Biochemist: The target is a bacterial thioesterase, and the binder is a nanobody. Where do they meet?

Structural biologist: On a surface made of helices, neighbouring strands and loops. All structures and binding effects here are computed, and none is an experimental result.

Biochemist: The target sequence is: MKDTLKAGIANEASYEVTEDLSPPHLPVKVLSTPSMIQWIEGTCLMTAQPHLDEGETTVGVHVCVSHSGPARAGERVQVRVRLKEIRKRRLVFETEVHAPQGVISEGTHERSVIGRRRFG

The starting nanobody, numbered sequentially rather than by an antibody scheme, is: EVQLQASGGGFVQPGGSLRLSCAASGYSISDFDMGWFRQAPGKEREFVSAIDWDDDGRTYYADSVKGRFTISRDNSKNTVYLQMNSLRAEDTATYYCAPLLRLPGGRYIVPKNYWGQGTQVTVSS

Structure prediction before any mutation:
Amino acid sequence: MKDTLKAGIANEASYEVTEDLSPPHLPVKVLSTPSMIQWIEGTCLMTAQPHLDEGETTVGVHVCVSHSGPARAGERVQVRVRLKEIRKRRLVFETEVHAPQGVISEGTHERSVIGRRRFG
Amino acid sequence: EVQLQASGGGFVQPGGSLRLSCAASGYSISDFDMGWFRQAPGKEREFVSAIDWDDDGRTYYADSVKGRFTISRDNSKNTVYLQMNSLRAEDTATYYCAPLLRLPGGRYIVPKNYWGQGTQVTVSS
């Protein structure tokens, strides 16, 4: 982990909701919770990565987020993440997801810093 | 601070060639999938090509450029390249490079803060 890995690091990413991201059991085309979580995890992963040593990565170890509103196919959402706290090799992110009508998710996501070779 | 500088653009006639370079500073590209993207005036930024981080990694191309463009990387120079051949007017755009995370279904993640300045490619007779 590099010295630049500090609480306060933040980023965001924009995503278009497409029909294939909808829950299969619903007649309407809205962003599913698993797909939203995938975007939250990926945004956190990519935000941390430049601040890691060569050969390091992160793996998800905890997700606790709300999903309090819909985002319909054709809309764009913004995933905003901020590194709140570092506990040794554990990164604690605060996360939000914003749809055009307002915030649809808030919570935390934790990732552990690991060497890539341990998994390969 | 993560920064990416794309260069090598210019004016070229249809059928011509250009080679773009993208040098990264503030981080090493060796742990990232790297990609090229482009944005024509009035349009959204679109995916052009990507190269995986591992080995001489797999490469990926948008259908519109497949067979004409070649992505490569040189980790020792912290640089990614795009060789563009058989250029067409529709290739006119500002070209950007960025680290990305590839997702299923041809999707990707590039956080907002990682977009650098682009380089202009103009293809016109």

How does it sit?

Structural biologist: CDR3 stretches from target loop residues T18, D20 and L21, across the helix bearing Q38, G42 and M46, to strand residues A10 to E12. CDR1 meets the target from Q49 to G55, and W53 in CDR2 rests against target R116.

Biochemist: What does R107→Q/K112→H/N113→W do in CDR3?

Structural biologist: It is predicted to be very harmful, and no reliable pose emerges. In the starting design, binder R107 and K112 form salt bridges with target D20 and E12, while N113 hydrogen-bonds to A10 and N11. Losing those charges or crowding the strand with tryptophan could each be responsible.

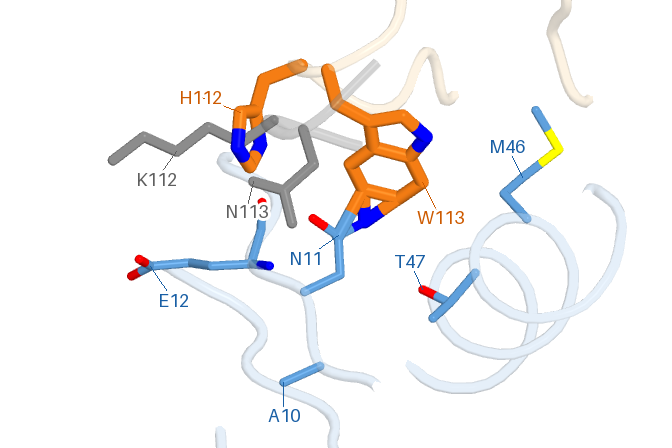
N113→W and K112→H near target A10, N11 and E12, with old side chains gray, new ones orange and target residues blue. These views use one predicted model apiece and draw its polar contacts as dashes; a bond that most other predictions lack is treated as absent in the text.

Biochemist: And Y27→W/P111→S/Y114→F?

Structural biologist: This variant is predicted to bind far worse than the start, with its placement uncertain. Binder Y27 ordinarily lies against target P50, and P111 against N11 and M46. Y114 hydrogen-bonds to the target backbone at M46 and T47, presumably through the hydroxyl that phenylalanine lacks, but the mutations' effects cannot be separated.

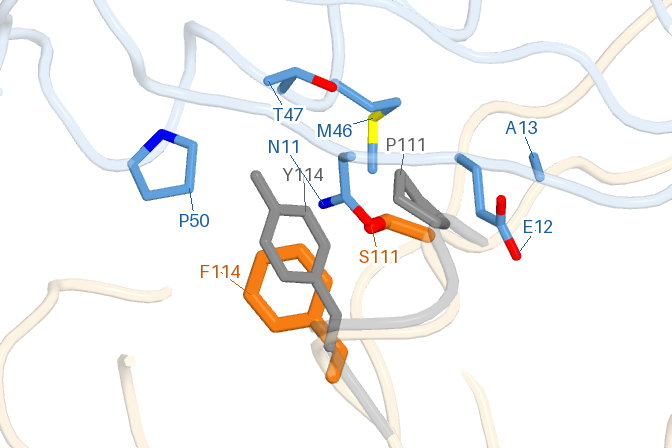
Y114→F and P111→S, laid onto the earlier pose, near target N11, M46, T47 and P50.

Biochemist: How about G57→D/R102→P/R107→Q?

Structural biologist: Strongly deleterious, the predictions say, leaving no trustworthy complex. Neither G57 in CDR2 nor R102 in CDR3 has a steady target contact, though replacing glycine or introducing proline may reshape a loop. Glutamine at binder 107 also gives up the charge that pairs with target D20.

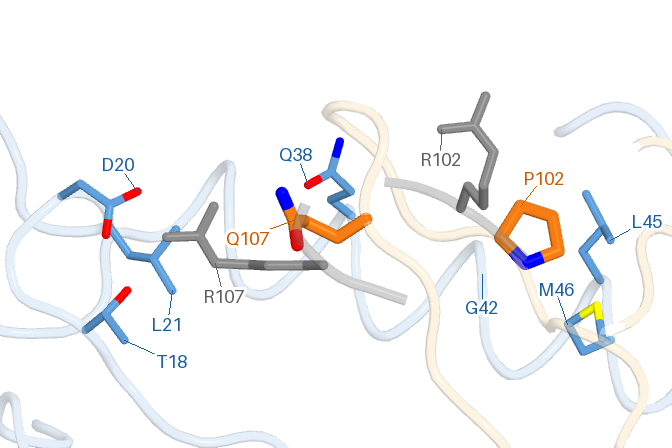
R107→Q and R102→P, laid onto the earlier pose, with target T18, D20, L21 and M46.

Biochemist: What happens with F32→Y/L103→A/R107→F?

Structural biologist: Binding is predicted to be much worse, and the nanobody has no clear position. At the start, F32 in CDR1 nestles against target M46, Q49 and P50, and L103 in CDR3 touches Q38. The variant adds a hydroxyl to the first, shortens the second and removes R107's polar group, so no single cause stands out.

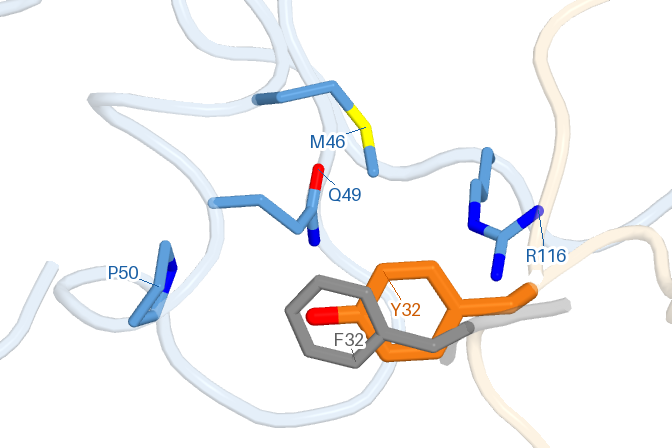
F32→Y beside target M46, Q49 and P50.

Biochemist: What about P111→A alone?

Structural biologist: That mutation is predicted to be very harmful, with no dependable pose. Proline sits against target N11 and M46, just before the binder residues that hydrogen-bond to the strand. I infer that its ring both fills this space and holds the CDR3 backbone in shape.

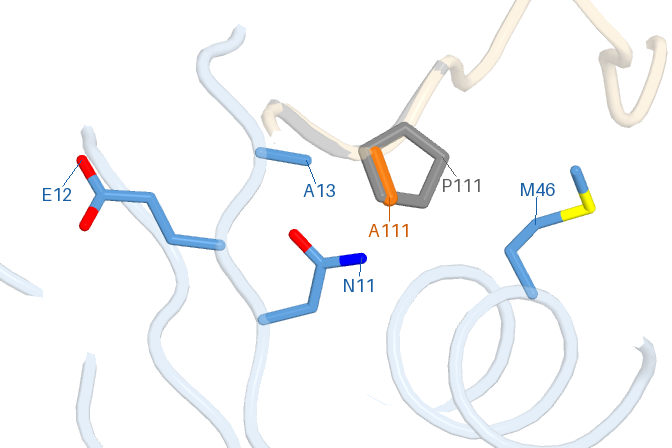
P111→A beside target N11, E12, A13 and M46.

Biochemist: And D31→N/W53→F/R107→H, across all three CDRs?

Structural biologist: The combination is predicted to be beneficial and becomes the best design so far. Binder N31 keeps contact with target E54 and G55 and adds a hydrogen bond to the D53 backbone, though its backbone bond to R116 disappears. F53 still leans on R116. H107 swaps the D20 salt bridge for a hydrogen bond and lies against T18 and L21, while binder Y27 slips away from P50. Removing a negative charge beside E54 may help, but the credit belongs to the set.

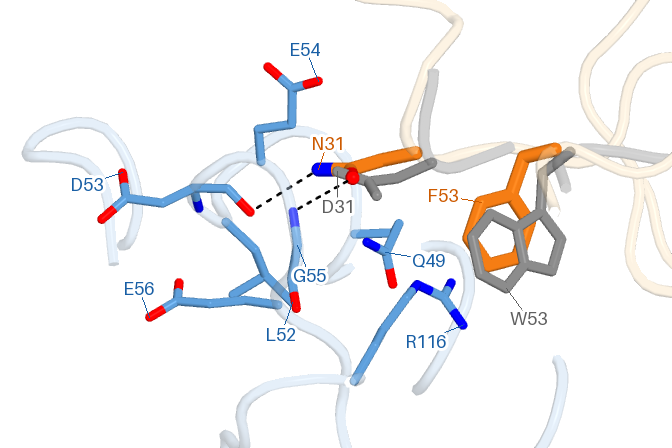
D31→N and W53→F near target D53, E54, G55 and R116.

Biochemist: Building on that design, what does P104→I do?

Structural biologist: It is predicted to bind far worse. This CDR3 proline only grazes target Q38, and isoleucine makes no lasting contact. Elsewhere, binder V2 leaves target P50, and binder E44 approaches the like-charged E16. So little direct contact hardly explains the drop, which may reflect proline's role in shaping the loop.

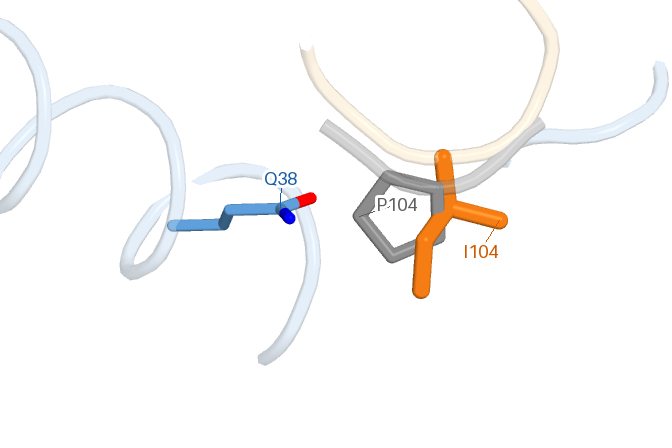
P104→I near target Q38.

Biochemist: How does N31→D/L101→K/H107→Y fare?

Structural biologist: It is predicted to be harmful relative to the best design so far. Binder D31 gains a salt bridge to target R116 but puts negative charge near E54. In CDR3, K101 keeps leucine's contact with M46 and loses G42, while Y107 hydrogen-bonds to T18 and D20. Perhaps placing charges unfavorably outweighs the new bonds.

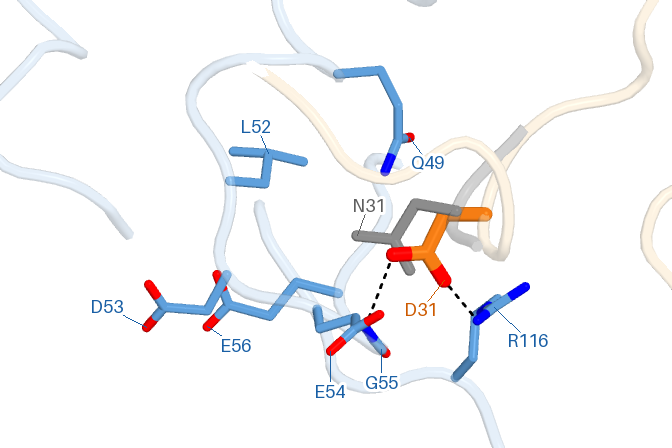
N31→D among target D53, E54, G55 and R116.

Biochemist: And Y27→K in CDR1?

Structural biologist: The prediction is that it binds worse. Tyrosine only brushes target P50 in this design. Lysine makes fuller contact there but comes close to the target's K2, so repulsion between positive charges is a plausible cost.

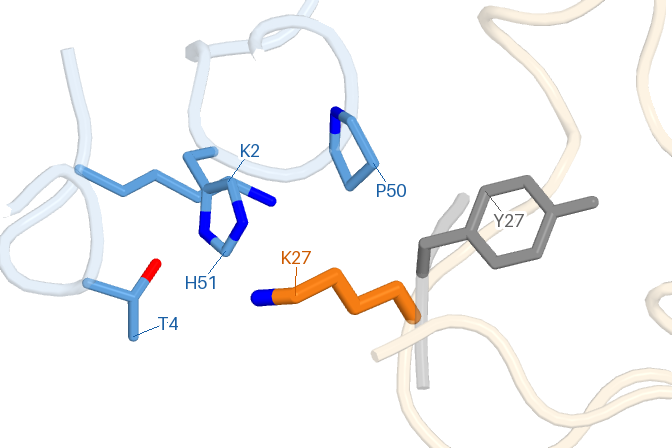
Y27→K near target K2 and P50.

Biochemist: What of S30→T/F32→Y/I109→N?

Structural biologist: This set is predicted to be strongly deleterious, and no convincing arrangement is found. Beforehand, binder S30 hydrogen-bonds to target E54, F32 meets M46, Q49 and P50, and I109 in CDR3 covers Y15 and G42. Polar asparagine seems poorly suited to that nonpolar patch, though either CDR1 mutation could contribute.

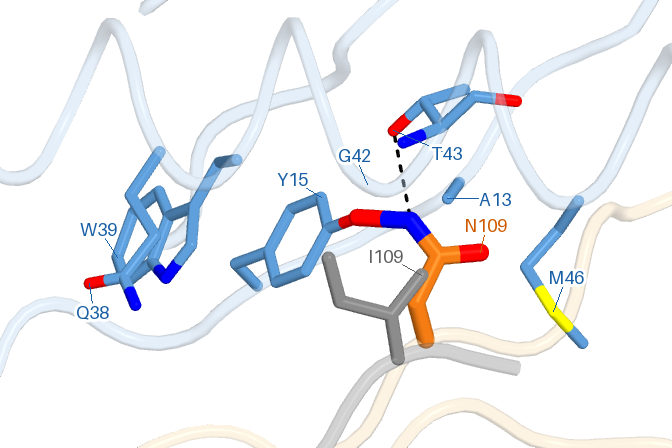
I109→N near target Y15, W39 and G42.

Biochemist: And F53→L/Y108→P/Y114→I?

Structural biologist: Much worse binding is predicted, with the pose unresolved. The variant removes aromatic rings from binder F53 against target R116, Y108 at the edge of Y15, and Y114 against M46 and P50. Isoleucine cannot supply tyrosine's side-chain hydrogen bond, and proline might distort CDR3, but neither explanation is isolated.

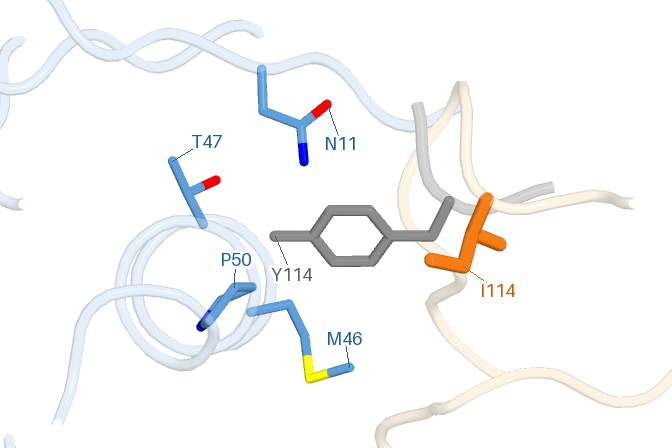
Y114→I beside target M46, T47 and P50.

Biochemist: What does F32→H do by itself?

Structural biologist: It is predicted to be helpful, and it carries forward into the best design so far. Where phenylalanine touches target M46, Q49 and P50, histidine touches only Q49, and binder Y27 settles back onto P50. The smaller, more polar ring may suit the glutamine and let CDR1 seat differently. Binder N31 now retains just a backbone hydrogen bond to target R116.

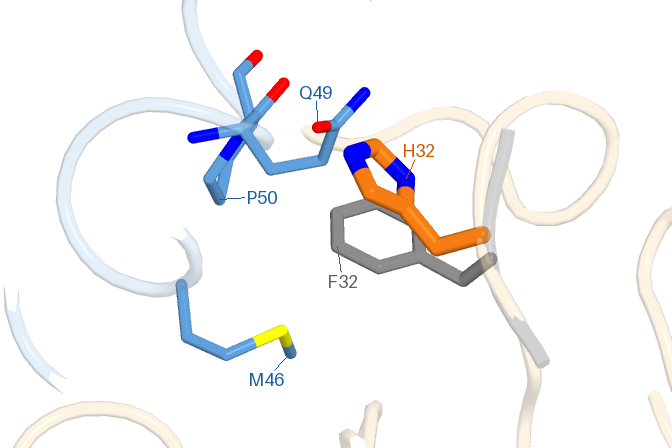
F32→H beside target M46, Q49 and P50.

Biochemist: With H32 in place, how is N31→Y?

Structural biologist: It is predicted to bind worse. Tyrosine keeps the backbone bond and spreads over target E54, G55 and R116, while binder S28 gains a hydrogen bond to E54. Those added contacts do not explain the decline.

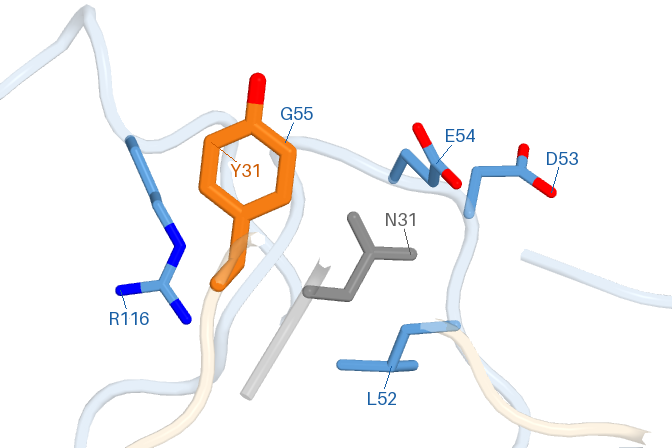
N31→Y near target E54, G55 and R116.

Biochemist: And P111→D?

Structural biologist: Its predicted effect is severely deleterious, with no credible docking. Aspartate replaces the ring against target N11 and M46 with a charge. Since uncharged alanine also fares very badly, losing proline itself is the likelier shared cause.

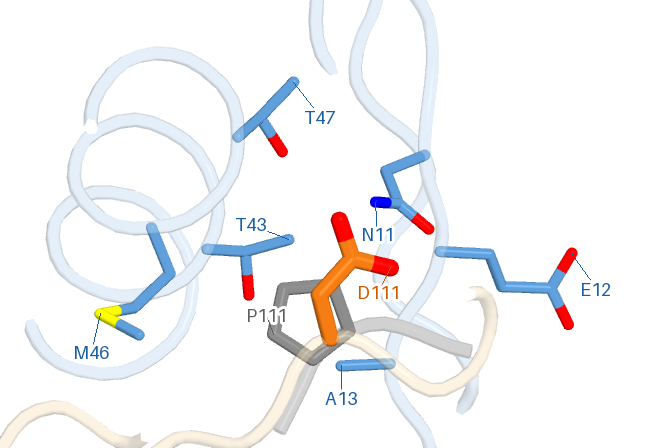
P111→D, laid onto the earlier pose, near target N11, E12 and M46.

Biochemist: What about N31→V?

Structural biologist: Valine is predicted to be harmful. It touches target E54 and R116, but the backbone hydrogen bond to R116 is gone. A branched, nonpolar side chain may be a poor match for these charged neighbours.

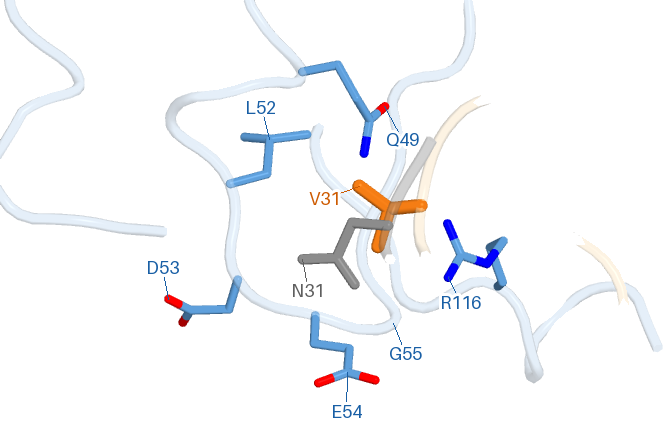
N31→V near target E54 and R116.

Biochemist: And N31→D on its own?

Structural biologist: That is predicted to bind worse than the best design so far. Aspartate keeps the backbone bond to target R116, adds a salt bridge to it, hydrogen-bonds to G55 and touches E54. The contacts alone look favorable, so I can only infer that this acidic loop prefers a neutral partner.

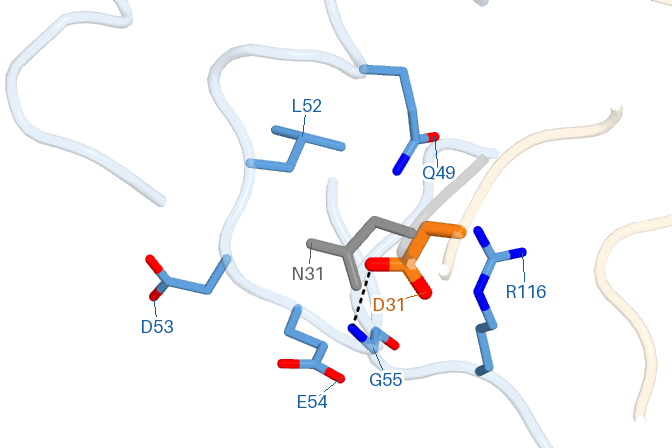
N31→D near target E54, G55 and R116.

Biochemist: Which design is best overall?

Structural biologist: The one carrying D31→N/F32→H/W53→F/R107→H. It is predicted to bind far better than the start, although its modelled interface is only moderately confident.

Its sequence is: EVQLQASGGGFVQPGGSLRLSCAASGYSISNHDMGWFRQAPGKEREFVSAIDFDDDGRTYYADSVKGRFTISRDNSKNTVYLQMNSLRAEDTATYYCAPLLRLPGGHYIVPKNYWGQGTQVTVSS

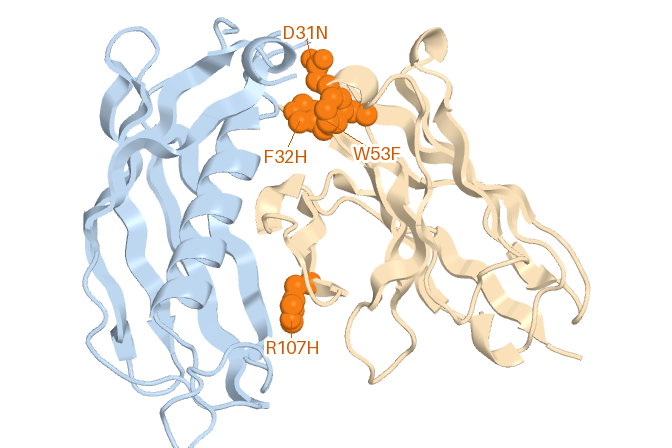
The final complex, with the target pale blue, the binder pale orange and side chains that differ from the start as orange spheres.

Biochemist: So what does this target want from a binder?

Structural biologist: The predictions favor a CDR3 that keeps its prolines at 104 and 111, since replacing either alone is very costly. Around them, binder L101 and I109 offer nonpolar surfaces to target G42, M46 and Y15, K112 and N113 hydrogen-bond along A10 to E12, and Y114 bonds to the helix backbone. The best design also has F53 against target R116 and H107 at D20. These supporting positions change only in combinations, so their individual preferences are less certain.

In CDR1, the predictions favor histidine at 32 beside target Q49, tyrosine over lysine at 27, and small, neutral, polar asparagine at 31. They argue against positive charge near target K2, and against acidic, bulky or nonpolar replacements at binder 31, even when those add contacts.